The binder, an antibody Fv, covered a largely helical surface of a bacterial GIY-YIG domain-containing protein. This surface took in a short stretch of strand and a loop, and it presented two tryptophans among charged and polar side chains. All structures and binding outcomes described here were computed, and none was measured.

Target sequence: MFCRDLFVKTYYVYILASKPNGTLYIGVTSDLIRRVYEHKTGAVPGFTKQYGVHRLVYYEMTSDVHTAIEREKQLKKWNRAWKIDLIERTNLDWRDLSDDLSGSPLSRG

Starting design: VH: QVQLQESGPGLVKPSQTLSLTCSFSGFSLTTSDDGVGWIRQPSGKGLEWLAHIEFDGFTDYNPSLKSRLTISKDTSKNQVSLKITSVTAADTAVYFCARLGGPRPTFDSWGQGTLVTVSS VL: DIQMTQSTSSLSASVGDRVTITCRASQSIIGNLNWYQQKPGKAVKLLIYWANKLQSGVPSRFSGSGSGTDYTLTISSLQQEDFATYFCQQIYVSAFTFGQGTKLEIK

Residues are numbered sequentially along each chain, not by an antibody numbering scheme. At the start, the heavy chain lay against target Lys77, Trp78, Asn79, Trp82 and Asp85, while the light chain reached from target Glu60 across Thr67, Arg71 and Gln74 to Leu86 and Arg89. Each trial made one or two swaps in the parent, the best design up to that point, and was compared with it.

## Trial 1: light 92

With light p.Tyr92Gly, computed binding went down sharply. In the parent, this CDR-L3 tyrosine rested against target Thr67 and Arg71, hydrogen-bonded to target Glu60 and also bonded to Arg71 through its backbone. The variant could not be placed reliably on the target. Glycine removes the ring and loosens the backbone, and either change could have unsettled the loop.

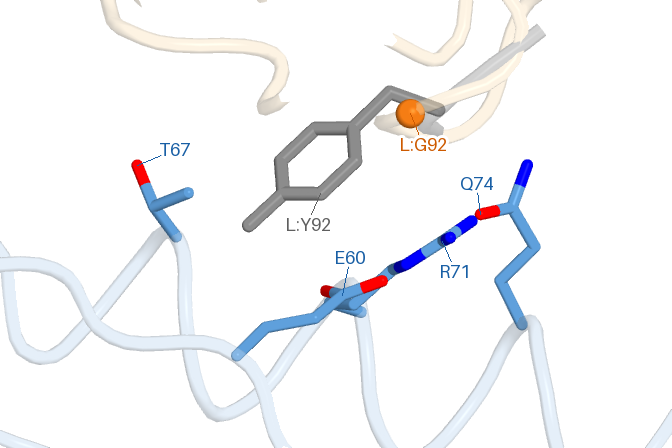
Light p.Tyr92Gly is shown with the old side chain in gray, the new residue in orange and target Glu60, Thr67, Arg71 and Gln74 in blue. These views use one predicted model apiece and draw its polar contacts as dashes; only those that persist from model to model count as bonds in the text.

## Trial 2: light 91 and 92

The pair light p.Ile91Thr and light p.Tyr92Asp scored far below the parent. Light Ile91 had only grazed target Arg71 and Trp78, so the loss of the well-engaged tyrosine was the likelier cause, although the swaps were not separated. No dependable complex emerged to show where the new side chains lay.

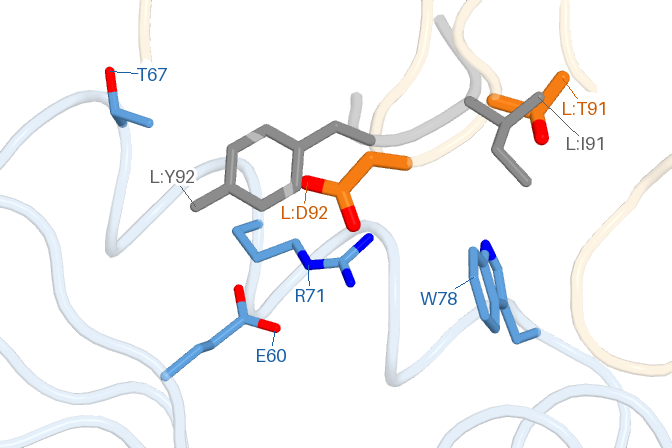
Light p.Ile91Thr and p.Tyr92Asp are overlaid on the parent's pose beside target Glu60, Thr67, Arg71 and Trp78.

## Trial 3: light 92 and 96

Combining light p.Tyr92Gln with light p.Phe96Asn greatly reduced predicted binding. The swaps replaced two CDR-L3 rings, the tyrosine on target Thr67 and Arg71 and the phenylalanine on target Gln74, with polar amides. Amides offer much less surface for packing, a plausible explanation, but the variant's binding geometry remained uncertain.

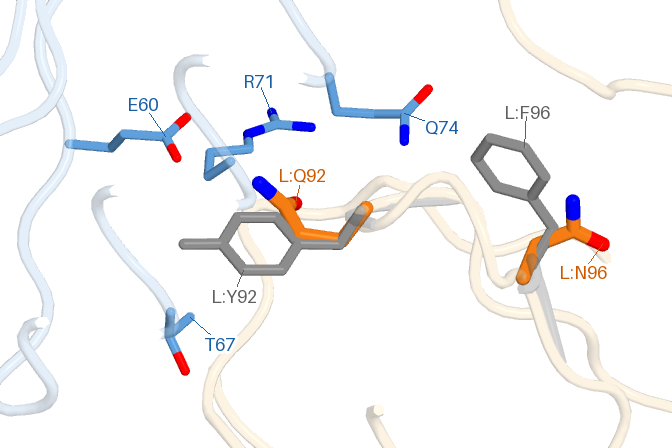
Light p.Tyr92Gln and p.Phe96Asn are overlaid on the parent's pose beside target Glu60, Thr67, Arg71 and Gln74.

## Trial 4: heavy 104 and light 93

With heavy p.Arg104Gly and light p.Val93Ser, computed binding went up, and the variant became the parent. In CDR-H3, heavy Arg104 had lain against target Asp85 and formed a salt bridge with it, whereas glycine made a backbone hydrogen bond there. Light Val93 had touched target Glu70 and Arg71, whereas serine bonded through its backbone to target Gln74.

Heavy Gly102 lost its backbone bond to target Trp82, and light Phe96 lost contact with target Gln74. The new backbone bonds may have outweighed these losses, but neither swap could be credited alone.

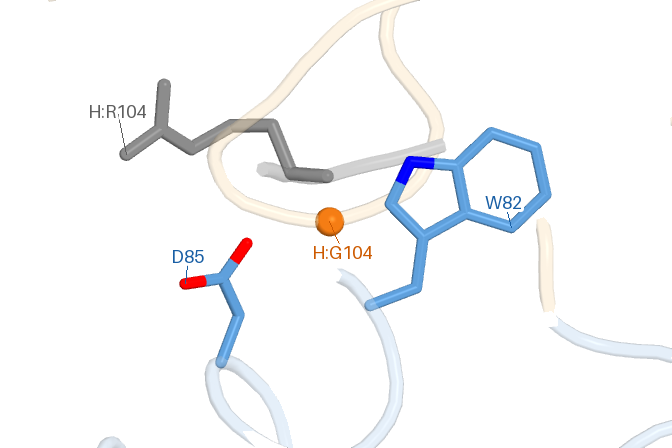
Heavy p.Arg104Gly is shown with target Trp82 and Asp85.

## Trial 5: heavy 101

Heavy p.Gly101Ile scored far below the new parent. The glycine's backbone had hydrogen-bonded to target Trp82, and the variant had no well-defined position on the target. A bulky, branched residue probably disfavored the CDR-H3 shape that glycine allowed.

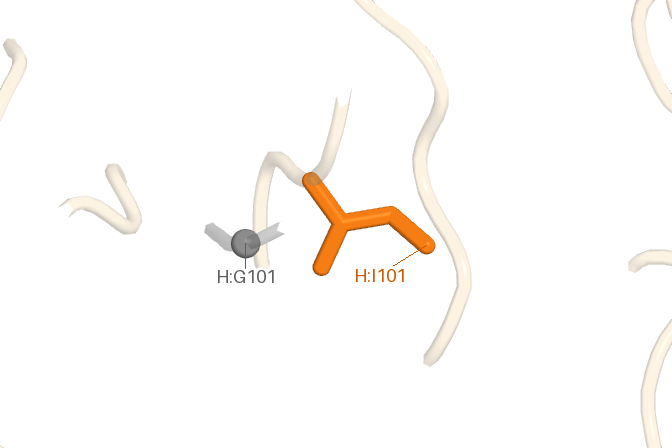
Heavy p.Gly101Ile is shown with no target residue near enough to be drawn.

## Trial 6: heavy 103 and 104

After heavy p.Pro103Lys and heavy p.Gly104Ile, predicted binding was greatly reduced. Heavy Pro103 had scarcely reached target Asp85, while heavy Gly104 had bonded to it through the backbone. Replacing a proline and a glycine together changes a loop's preferred conformations, which may have mattered here. Without a trustworthy model of the complex, the contacts could not show which swap was responsible.

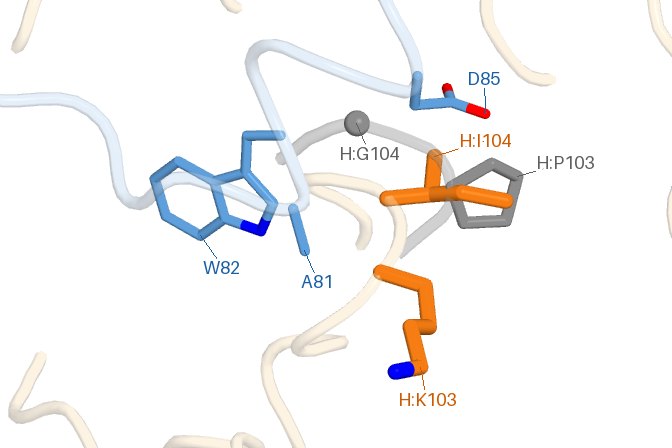
Heavy p.Pro103Lys and p.Gly104Ile are shown with target Ala81, Trp82 and Asp85.

## Trial 7: heavy 105

Heavy p.Pro105Glu sent computed binding steeply down. The proline had nestled against target Trp78 and Trp82, and the variant yielded no convincing bound arrangement. Proline's compact, nonpolar ring suits aromatic faces, so a flexible, charged glutamate was probably a poor match for this patch.

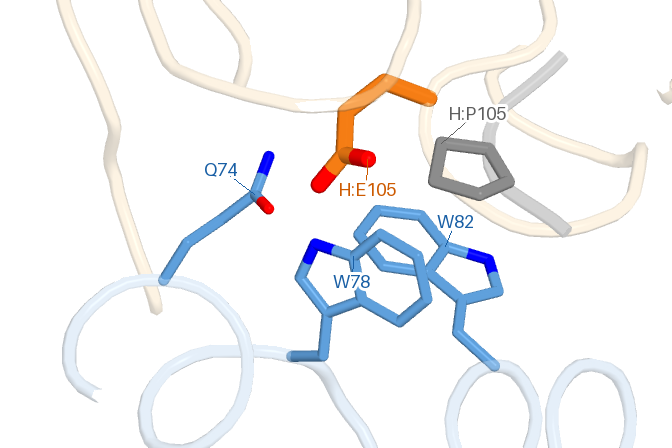
Heavy p.Pro105Glu is overlaid on the parent's pose beside target Gln74, Trp78 and Trp82.

## Trial 8: light 91

Light p.Ile91His left predicted binding essentially unchanged, and the parent was kept. Isoleucine and histidine both made a backbone hydrogen bond to target Gln74. Such a bond does not directly involve the side chain, which may explain the tolerance. Light Gly31 lost its backbone bond to target Arg89 at no evident net cost.

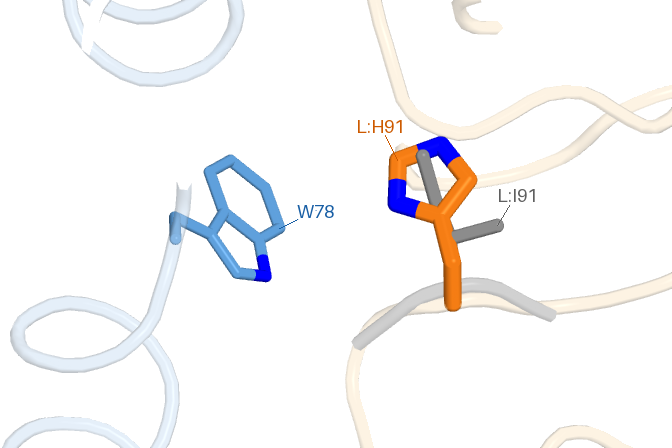
Light p.Ile91His is shown with target Trp78.

## Trial 9: heavy 103 and light 92

The variant carrying heavy p.Pro103His and light p.Tyr92His scored far below the parent. The proline had made only marginal contact with target Asp85, while the tyrosine had covered target Thr67 and Arg71. Histidine's smaller, more polar ring may not have filled the tyrosine's place. However, the binding mode was unresolved, and an effect on CDR-H3 was also possible.

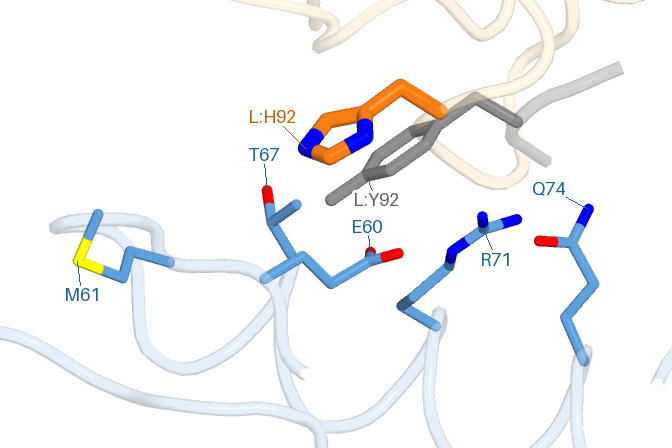
Light p.Tyr92His is shown with target Glu60, Met61, Thr67, Arg71 and Gln74.

## Trial 10: heavy 58

Heavy p.Phe58Asp improved predicted binding and was carried forward. Both the old and the new CDR-H2 side chain lay against target Lys77, which already formed a salt bridge with heavy Asp60. Added negative charge beside the lysine was a plausible benefit, although this model showed no salt bridge from the new aspartate. Elsewhere, light Gln27 lost its hydrogen bond to target Thr67.

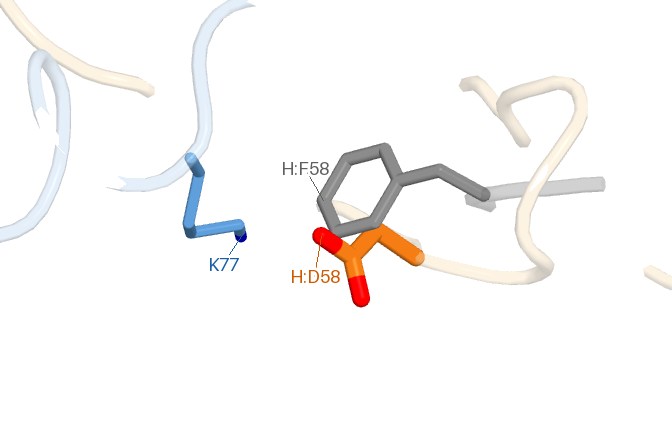
Heavy p.Phe58Asp is shown with target Lys77.

## Trial 11: light 30

With light p.Ile30Thr, computed binding went down. This CDR-L1 position kept its backbone bond to target Arg89 but no longer leaned on target Glu60. Light Gly31 also lost its bond to target Arg89, while light Trp50 gained packing against target Asp85. The smaller, polar threonine probably fitted this edge of the site less well than isoleucine.

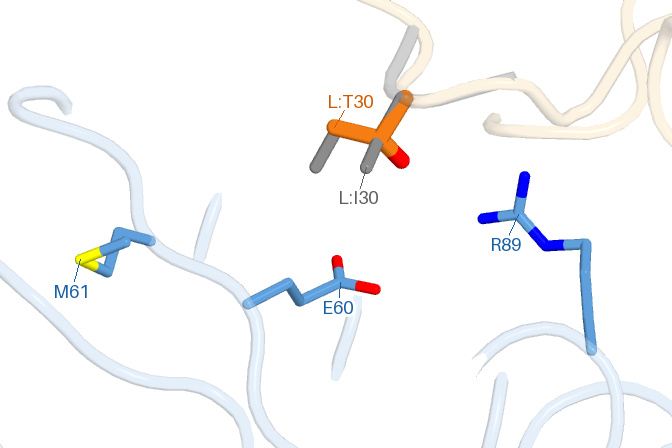
Light p.Ile30Thr is shown with target Glu60, Met61 and Arg89.

## Trial 12: light 32 and 91

Together, light p.Asn32Leu and light p.Ile91Ala greatly reduced predicted binding. Light Asn32 had hydrogen-bonded to target Arg71, and leucine, whose side chain cannot do so, settled against target Trp78 instead. Light Ala91 lacked the parent's backbone bond to target Gln74 and only brushed Trp78.

Contacts also disappeared between light Gly31 and target Arg89, light Trp50 and target Trp78, and light Tyr92 and target Thr67. This spread suggested a broader shift in how the light chain sat, which could not be assigned to either swap.

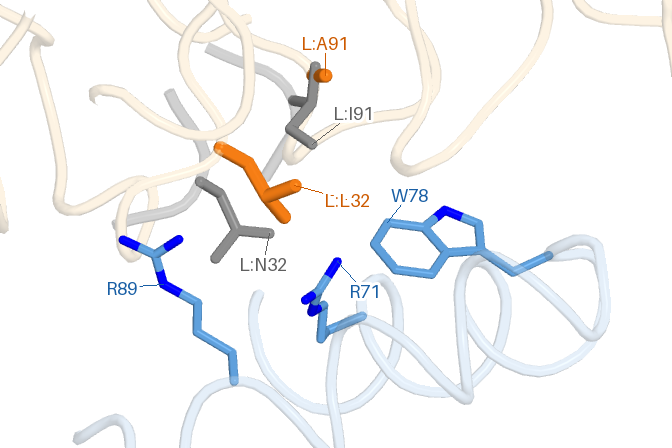
Light p.Asn32Leu and p.Ile91Ala are shown with target Arg71, Trp78 and Arg89.

## Trial 13: heavy 33

Heavy p.Asp33Gly scored far below the parent. The CDR-H1 aspartate had rested on target Asn79 and bonded to it through the backbone, whereas glycine only skimmed target Lys77, Asn79 and Trp82. Heavy Glu54, Leu100 and Gly101 all lost their contacts with target Trp82.

Heavy Glu54 and Asp58 gained salt bridges to target Lys77, and heavy Gly102 gained a backbone bond to target Trp82, but these did not compensate. The fit around the target's Asn79 and Trp82 therefore appeared to matter more than the added charge pairing.

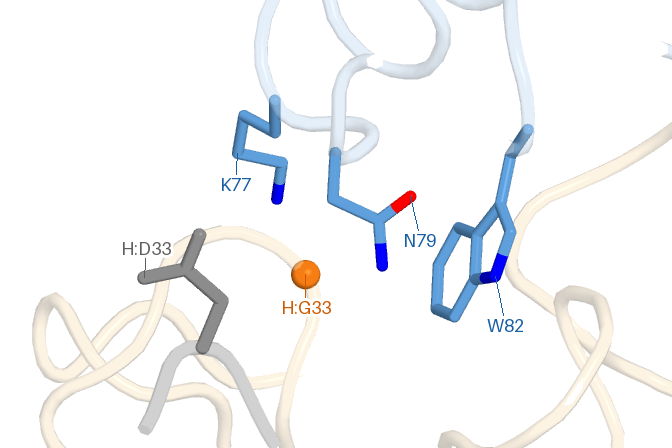
Heavy p.Asp33Gly is shown with the parent laid onto the variant's pose, beside target Lys77, Asn79 and Trp82.

## Trial 14: light 30

Light p.Ile30Met reduced predicted binding. Methionine preserved both the contact with target Glu60 and the backbone bond to target Arg89. As with threonine, light Gly31 lost its bond to target Arg89 and light Trp50 gained packing against target Asp85. The same bond had been lost without penalty in trial 8, so the contacts did not fully explain the result. Isoleucine's particular size and shape may have seated CDR-L1 better than either replacement.

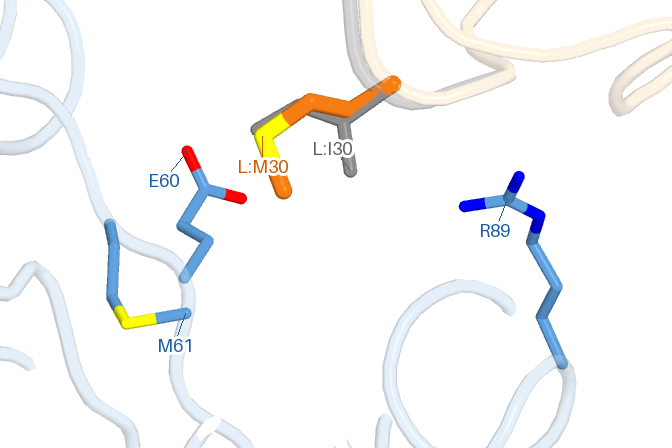
Light p.Ile30Met is shown with target Glu60, Met61 and Arg89.

## Trial 15: heavy 105 and light 92

When heavy p.Pro105Leu was paired with light p.Tyr92Phe, computed binding went down sharply. The proline had sat against target Trp78 and Trp82, and the tyrosine against target Thr67 and Arg71, but the variant's placement was too uncertain to assign contacts. Both replacements offered nonpolar surface, so the proline's rigid ring, the tyrosine's hydroxyl or both may have been needed.

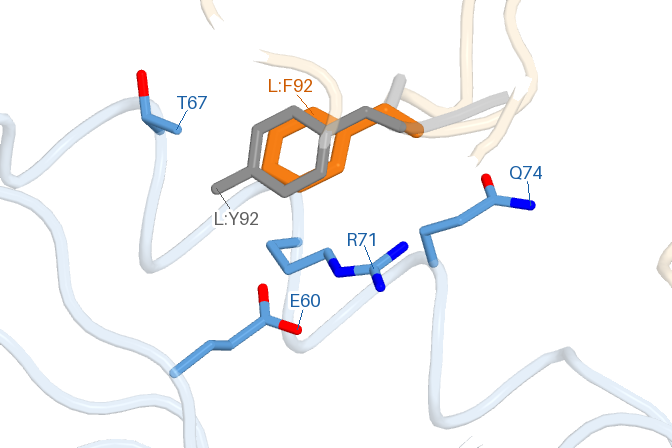
Light p.Tyr92Phe is shown with target Glu60, Thr67, Arg71 and Gln74.

## Trial 16: heavy 60 and light 94

The combination of heavy p.Asp60Ser and light p.Ser94Arg scored below the parent. Heavy Ser60 gave up the salt bridge to target Lys77 and made no lasting contact, while light Arg94 lay along target Gln74, which the original serine had hardly reached. Heavy Gly104 lost a backbone bond to target Trp82, and light Trp50 gained packing against target Asp85. The missing salt bridge was a likely contributor, though its effect was not isolated.

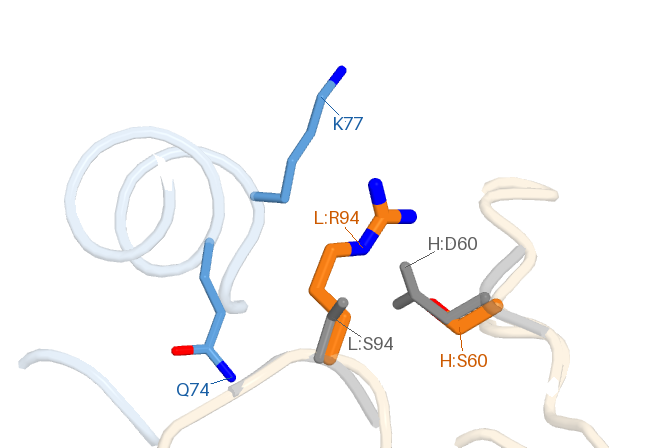
Heavy p.Asp60Ser and light p.Ser94Arg are shown with target Gln74 and Lys77.

## Trial 17: heavy 103 and 104

With heavy p.Pro103Lys and heavy p.Gly104Arg, predicted binding was improved, and both swaps were kept. Lysine lay against target Asp85, which proline had only grazed. Arginine, the starting residue at heavy 104, exchanged glycine's backbone bonds to target Trp82 and Asp85 for packing and a salt bridge with Asp85. Hydrogen bonds returned between heavy Gly102 and target Trp82 and between light Gln27 and target Thr67. Heavy Asp33 lost its packing against target Asn79, as did heavy Asp58 against target Lys77.

Positive charge around the target's Asp85 probably helped, although neither swap was tested alone. Trial 6 had included the same lysine, which pointed to isoleucine at heavy 104 as the likely problem there.

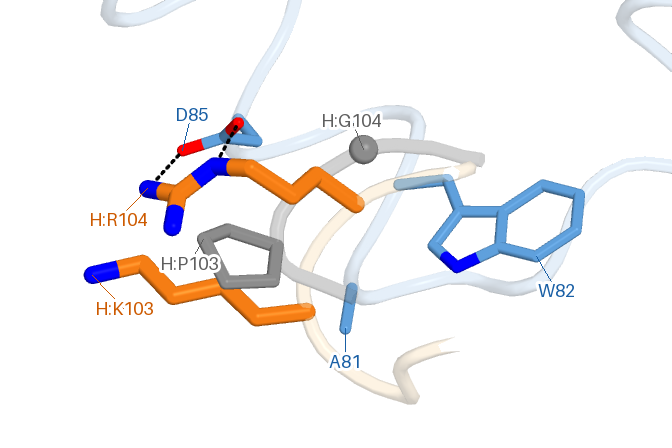
Heavy p.Pro103Lys and p.Gly104Arg are shown with target Ala81, Trp82 and Asp85.

## The final design

The variant from trial 17 was the best overall and scored far above the starting design. It differed from the start by heavy p.Phe58Asp, heavy p.Pro103Lys and light p.Val93Ser. Its interface was predicted with confidence, and in it heavy Asp58 and Asp60 both formed salt bridges with target Lys77.

Final design: VH: QVQLQESGPGLVKPSQTLSLTCSFSGFSLTTSDDGVGWIRQPSGKGLEWLAHIEFDGDTDYNPSLKSRLTISKDTSKNQVSLKITSVTAADTAVYFCARLGGKRPTFDSWGQGTLVTVSS VL: DIQMTQSTSSLSASVGDRVTITCRASQSIIGNLNWYQQKPGKAVKLLIYWANKLQSGVPSRFSGSGSGTDYTLTISSLQQEDFATYFCQQIYSSAFTFGQGTKLEIK

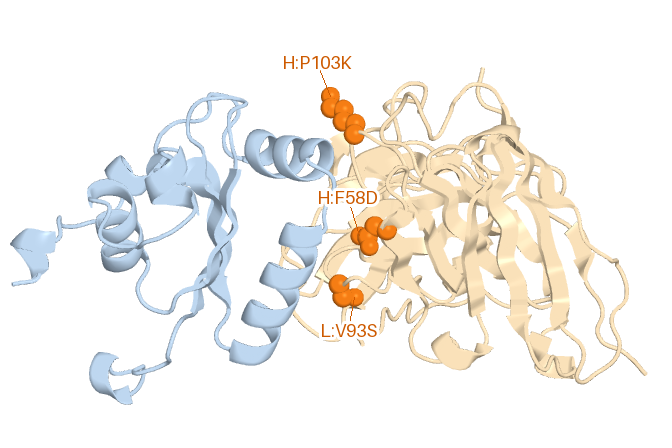
The final complex is shown with the target in pale blue, the binder in pale orange and the side chains that differ from the start as orange spheres.

## What the predictions favored

On the heavy chain, the predictions favored complementary charges on either side of a close-fitting core: acidic residues at 58 and 60 for target Lys77, and basic residues at 103 and 104 for target Asp85. Between them, heavy Pro105 met target Trp78 and Trp82, and heavy Glu54, Leu100, Gly101 and Gly102 gathered around Trp82. Bulk at heavy 101, an acid at heavy 105 and glycine in place of heavy Asp33 were each strongly disfavored.

On the light chain, they favored tyrosine at 92 against target Thr67 and Arg71, and isoleucine over threonine or methionine at 30. Every variant lacking light Tyr92 scored far below its parent, although only glycine was tested alone. Paired swaps gave less direct support for asparagine at light 32, bonding to target Arg71, and for serine at light 93, beside target Gln74. Light 91 accepted histidine, and light Trp50, which spanned target Trp78, Leu86 and Arg89, was never varied. The main changes to avoid were those that removed the light-chain tyrosine or disturbed the fit around the target's Trp78 and Trp82.